# Variants of a minibinder against a clostridial DUF7768 protein

The target was a DUF7768 domain-containing protein from Clostridia.

Target sequence: MSKKIAYIIHPFRDDKENNEKNMKFIAGVAVRSGTVPIATALYFPHFLNEEDEAERLEGIDCGLTLMECCDEVWLFGFNISEGMKMELDCAKELKLPVRLYDMHMNRINLRTLKADKRVTPEYRDAIHRLKLVR

Starting binder sequence: MKGVEVPISLSLEKTVRELVEELGVSEEDAREIVREAKELAKDYPRVKRAAYVHDEGILYAFLLTDDGINKSFSIPAKN

The predicted pose of the binder on its target:
Amino acid sequence: MSKKIAYIIHPFRDDKENNEKNMKFIAGVAVRSGTVPIATALYFPHFLNEEDEAERLEGIDCGLTLMECCDEVWLFGFNISEGMKMELDCAKELKLPVRLYDMHMNRINLRTLKADKRVTPEYRDAIHRLKLVR
Amino acid sequence: MKGVEVPISLSLEKTVRELVEELGVSEEDAREIVREAKELAKDYPRVKRAAYVHDEGILYAFLLTDDGINKSFSIPAKN
């Protein structure tokens, strides 16, 4: 039976150690629940220098190519970085379903999203016109 | 990472047994998280399965629908 492939959009650079740990955890849980996680921030920094802006952008671009092979996108947290915005814009262009999660894998309730105190103007802008899954 | 995925409808005792056997957590911790998961699932009727994960002294529960992971919570593992 074919497994669902989910592209993981998660903060990374602002706290590399904790974000890497959380991304590994999320990816592991995805596998245990029958989903194939694509967490490119866990992969490309092993051979691309993220402190070199050109190499960082190359890694992001490679990840966007991988997103074309994914069934859906999972967005974690409410703090949207530049790289995350690029990934979300790609998801929008590809019309991929997007699931909204907090940092602990709790689904964000779309019915109450407008009143959710964690939502920033940057977050609202980033998710605007995405194909959001309830 | 070690995990156990079972139907939310599986009995408390059978689920606890799976957690102790597969995750190596204490019966007390397993009972606590399973009881809480079943109680929480009452508020989310589309939840059909739960996944339990033990990682670095923390025991997690993930409530799953047909669409995937919907809700989670954790307790400290005391063993």

All structures and binding effects described here were computed, and none was measured.

## The binder's first and fourth strands

The first trial made two changes to the binder, E5N in its first strand and N70E in its fourth. Neither old residue had assignable contacts, because the starting design could not be placed reliably on the target. The modelled interface improved, and this variant became the baseline. N5 hydrogen-bonded to the backbone of target R32, while E70 paired backbones with target R107 and formed a salt bridge to it. Either new anchor could have helped.

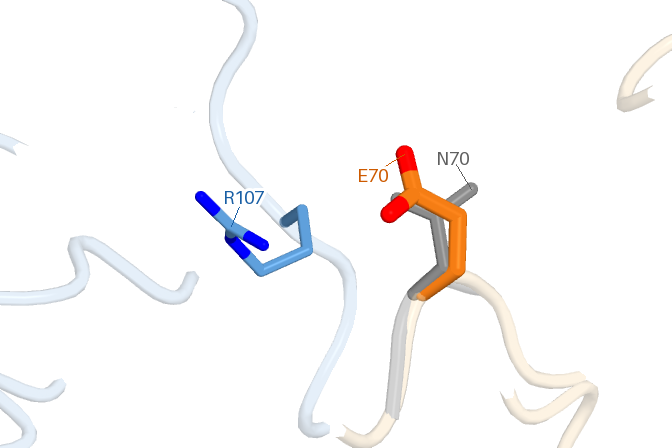
N70E beside target R107, with the old side chain in gray, the new one in orange and the target in blue. Dashes in these pictures mark polar contacts in a single prediction; the text follows the consensus of the predictions, so the two can differ.

Next came G68A, at a fourth-strand glycine with no lasting contact. It was predicted to be beneficial and was carried forward. The added methyl rested against target R99, and alanine's more restricted backbone may also have steadied the strand.

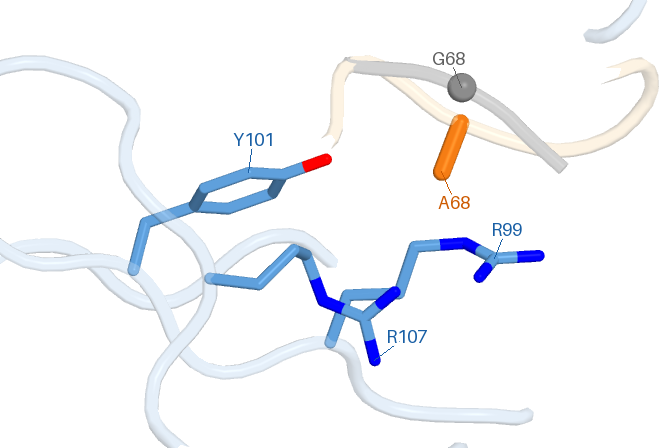
G68A with target R99, Y101 and R107.

## The sheet, from target F25 to R107

D55Y and I69Y were tried together. Binder D55, in the second strand, lay against target F25, while I69 nestled among target S33, W74 and M105 and made a backbone hydrogen bond to Y101. The modelled interface deteriorated sharply, and the baseline stood. The binder no longer had a reliable placement. Crowding by a tyrosine seemed plausible, though either could have been responsible.

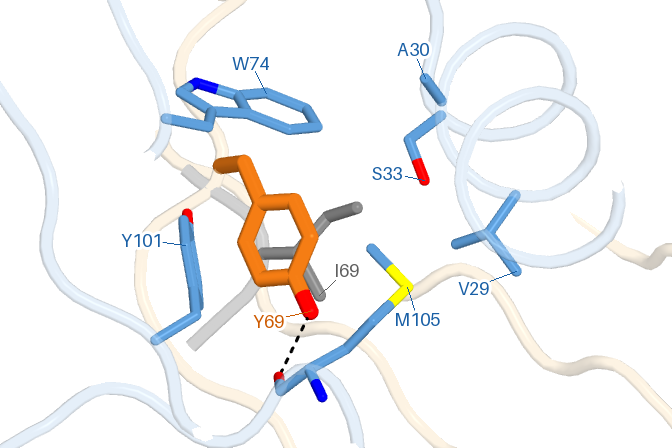
I69Y among target S33, W74, Y101 and M105.

The following trial paired Y60W with S72T. Binder Y60, in the third strand, leaned on target F25, and S72, in the fourth, hydrogen-bonded to target N106 and the backbone of H104. The pair was predicted to be very harmful and was dropped. W60 still met F25, whereas T72 kept only a backbone bond to N106 and switched from the H104 backbone to that of M105. Either the larger ring or threonine's branch may have spoiled the fit.

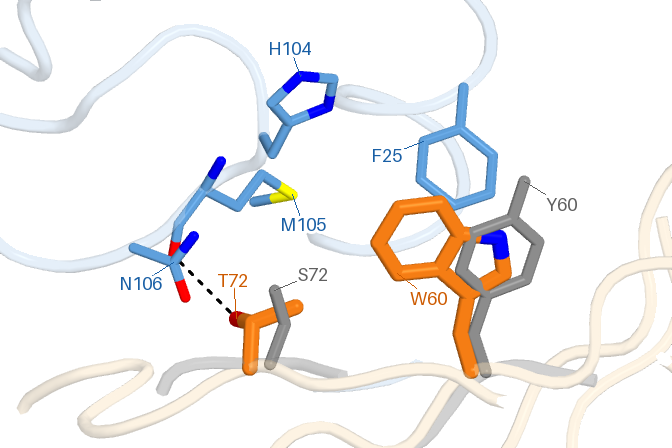
S72T and Y60W with target F25, H104, M105 and N106.

E70N with S72A replaced the binder's salt-bridge partner for target R107 and the serine bonded to target H104 and N106. The modelled interaction got much weaker than the baseline's. No dependable binding position emerged, probably because the polar grip on this target loop had loosened, although the two effects could not be separated.

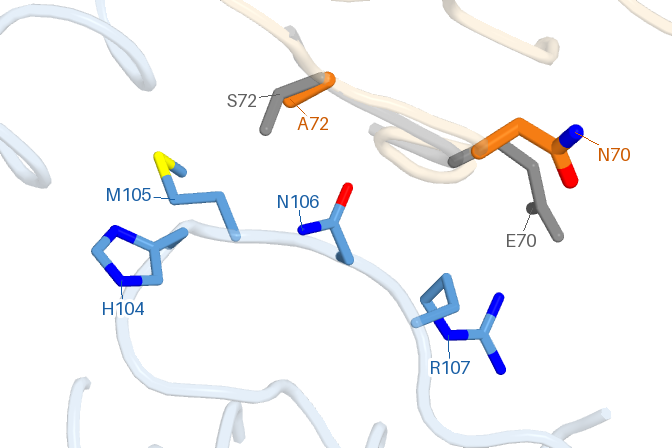
E70N and S72A laid onto the earlier design's pose, beside target H104, M105, N106 and R107.

I69N altered only the isoleucine lying against target S33, W74 and M105. It was predicted to diminish binding greatly and was not kept. Again the binder could not be positioned with confidence. An amide would likely pay to shed its water in this largely nonpolar site and get little back.

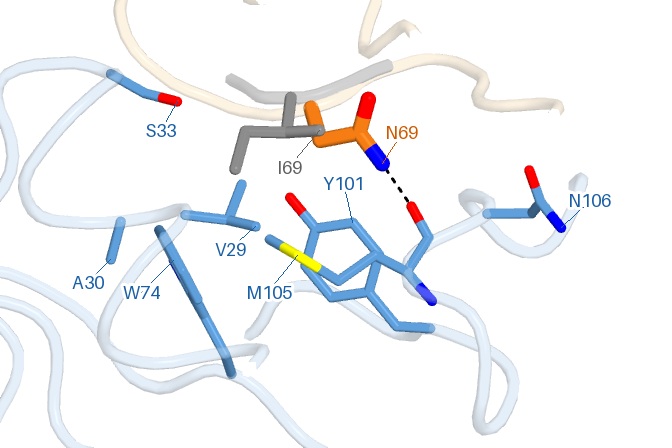
I69N with target S33, W74, Y101 and M105.

S72R exchanged the small hydrogen-bonding partner of target H104 and N106 for a long, charged one. The change was predicted to be deleterious, so serine stayed. R72 lay against H104 and bonded to its backbone, but the bonds to N106 disappeared, as did the backbone pairing of binder E70 with target R107. A new contact between binder M1 and target V29 apparently did not offset the poorer fit along the loop.

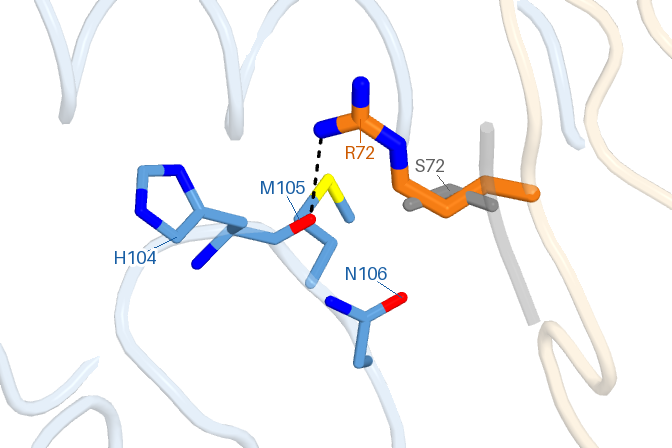
S72R next to target H104, M105 and N106.

## The loop facing target K21

E56A removed a binder carboxylate that formed a salt bridge with K21 in a target helix. The modelled interface deteriorated, and glutamate was retained. Alanine found no steady partner, and although binder M1 again reached target V29, the missing charge pair was the likely cost.

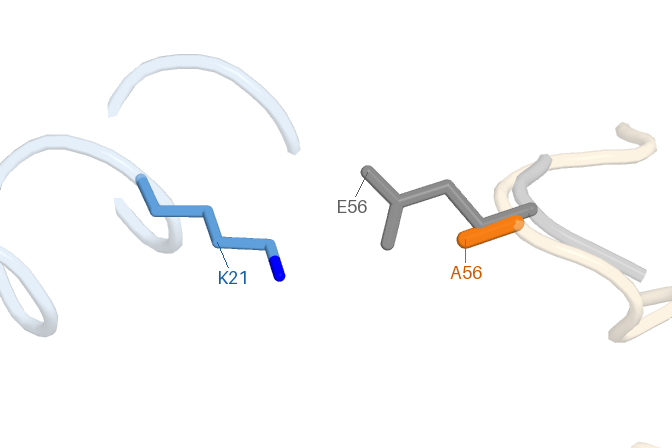
E56A opposite target K21.

## The patch around target W74 and M105

I69P put a proline in place of the isoleucine that touched target S33, W74 and M105. The modelled interaction got much stronger, making this the new baseline. P69 gave up S33 but kept W74, M105 and the backbone bond to target Y101. Binder D66 gained a backbone bond to target K4 and a salt bridge to R99, binder M1 met target V29, and binder D67 lost its backbone bond to R99. Proline may have fixed the neighbouring loop in a favorable shape while remaining compact and nonpolar.

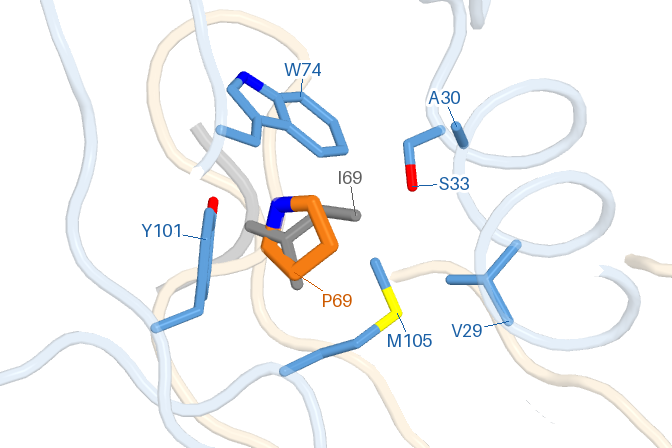
I69P among target S33, W74, Y101 and M105.

K2I and D67S followed. Binder K2 only grazed target R32, while D67 lay against target G34 with a backbone bond to T35. The pair was predicted to be neutral and was not adopted. Both replacements reproduced the old contacts, suggesting that neither charge mattered much.

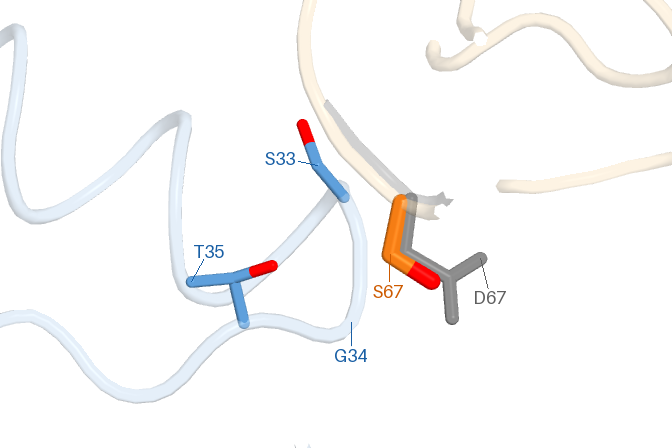
D67S alongside target S33, G34 and T35.

F62W enlarged a third-strand ring seated among target F25, V29 and M105. The modelled interface deteriorated badly, leaving the baseline in place. Tryptophan touched the same residues, but binder M1 and D66 lost their recent gains, while binder D55, L64 and D67 picked up contacts with target K21, R32 and R99, respectively. The bulkier ring probably shifted how the whole sheet sat.

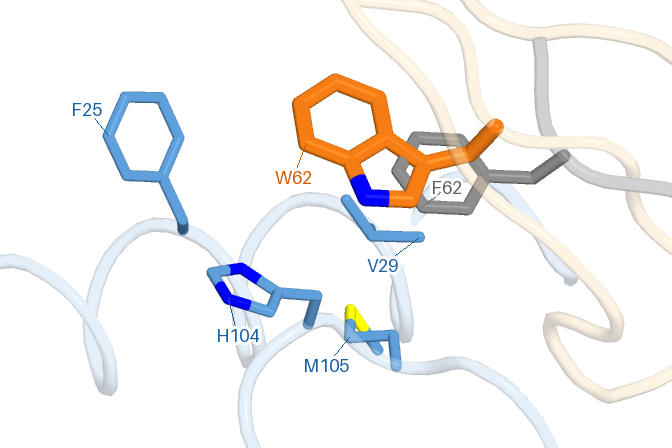
F62W with target F25, V29, H104 and M105.

## The rim near target K4 and R32

E56K and D66A changed two acidic loop residues of the binder. E56 paired with target K21. D66 formed salt bridges to target K4 and R99 and a backbone bond to K4, and sat near the target's like-charged E72. This combination was predicted to be strongly deleterious and was discarded. Neither new residue held a contact, and binder D67 came away from target G34. Placing lysine opposite K21 plausibly hurt, consistent with E56A, but the share due to D66A was unresolved.

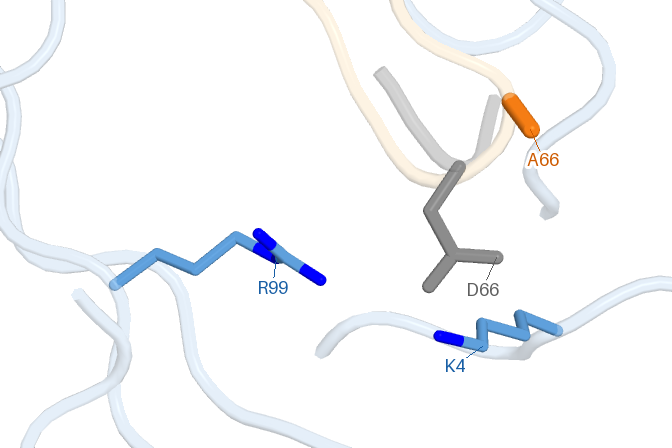
D66A near target K4 and R99.

N5I came with R46W. Binder N5 and R46 hydrogen-bonded to the backbones of target R32 and R134, respectively, with R46 also near the positive target R107. Predicted binding was essentially unchanged, so the baseline stayed. I5 lay against target R32 and S33, W46 had no steady partner, and binder D55 and E56 lost their hold on target F25 and K21. The new packing may have balanced those losses.

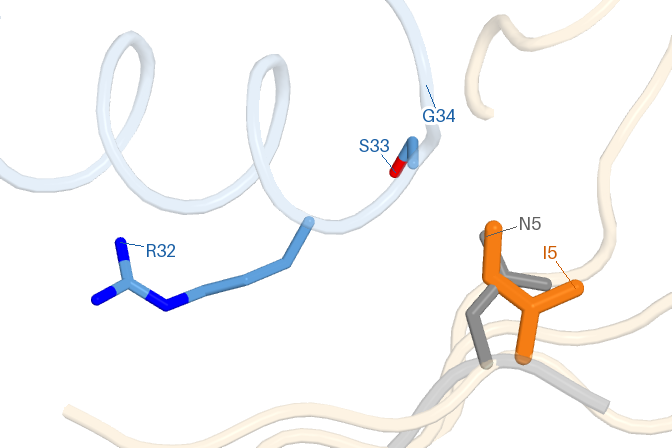
N5I beside target R32, S33 and G34.

G3A and R46K replaced a binder glycine that brushed target R32 and the arginine bonded to target R134. They were predicted to be harmless, but were not carried forward. A3 settled against R32 and K46 made no lasting contact, again suggesting that the bond to R134 was dispensable.

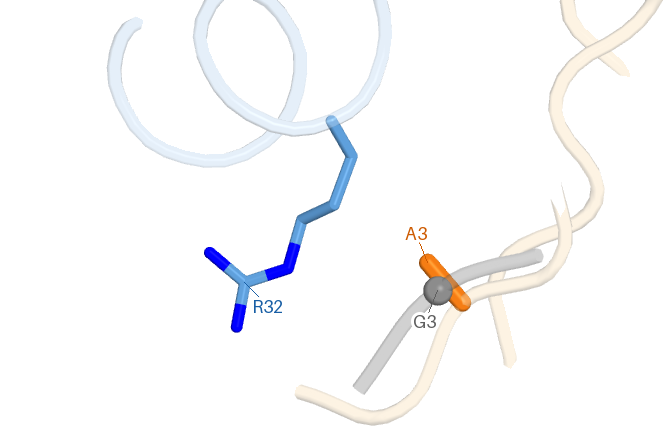
G3A next to target R32.

T65V was combined with D66N. Binder T65 scarcely reached target R99, while D66 bridged to target K4 and R99 close to target E72. The pair was predicted to boost binding and became the baseline. V65 remained marginal, and N66 kept the backbone bond to K4 without the salt bridges. Binder N5 added a bond to the backbone of target S33, and binder M1 left target V29. Relief of repulsion from E72 or valine's preference for strands could explain the gain, but neither change was tested alone.

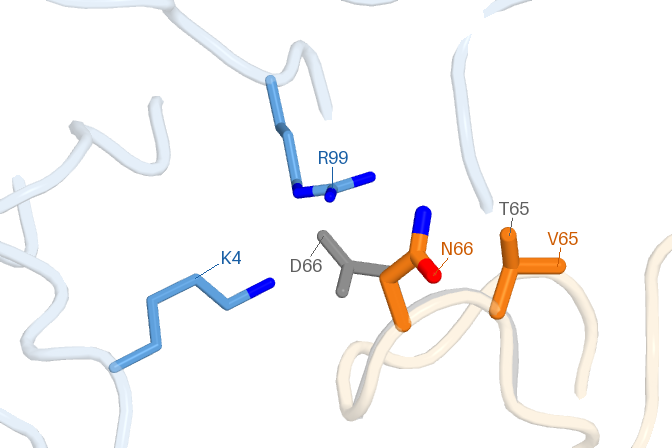
D66N and T65V with target K4 and R99.

## The strand beside target N106

K71A shortened a binder lysine that only skimmed target N106. The modelled interaction was about as strong as before, and lysine was kept. A71 had no steady contact, and the hydrogen bonds involving backbone between binder E70 and S72 and target R107, H104 and N106 were lost. The contacts did not explain why this cost so little.

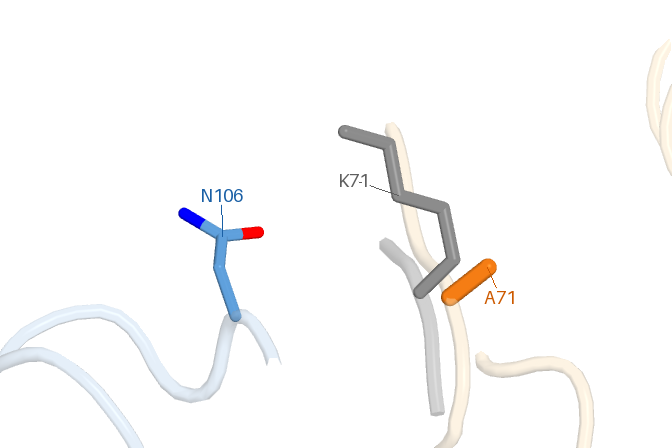
K71A near target N106.

## What this target wants from a binder

The best design carried E5N, T65V, D66N, G68A, I69P and N70E. Its interface was modelled with confidence and was predicted to be far better than that of the starting design.

Final binder sequence: MKGVNVPISLSLEKTVRELVEELGVSEEDAREIVREAKELAKDYPRVKRAAYVHDEGILYAFLLVNDAPEKSFSIPAKN

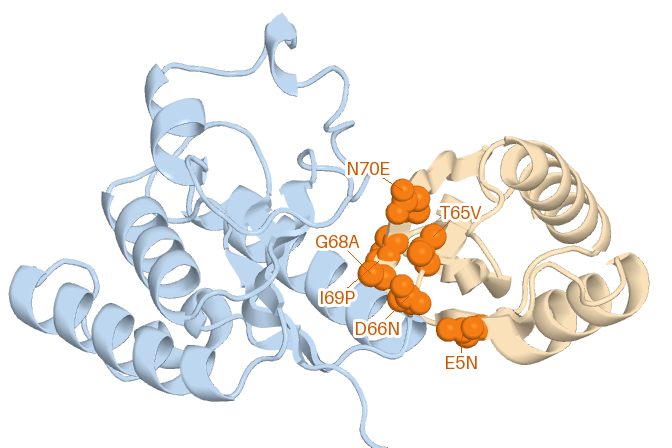
The final complex, with the target in pale blue, the binder in pale orange and side chains that differ from the start as orange spheres.

The predictions favored a closely fitted nonpolar centre. Binder F62 sat among target F25, V29 and M105, with Y60 also on F25, while A68 and P69 covered target W74, R99 and M105. Alanine at 68 and especially proline at 69 were the gains traceable to single changes.

Around that centre, they favored polar partners: an acid at binder 56 for target K21, a serine at 72 for target H104 and N106, and probably an acid at 70 for target R107. Asparagines at binder 5 and 66 supplied hydrogen bonds, though each arrived with another change. Binder positions 2, 3, 5, 46, 67 and 71 tolerated the later substitutions tried there.

The predictions argued against tryptophan at binder 62, asparagine at 69, arginine at 72 and removal of the acid at 56. D55Y, I69Y, Y60W, S72T, S72A, E70N, E56K and D66A also warranted caution, although they were tried only in pairs.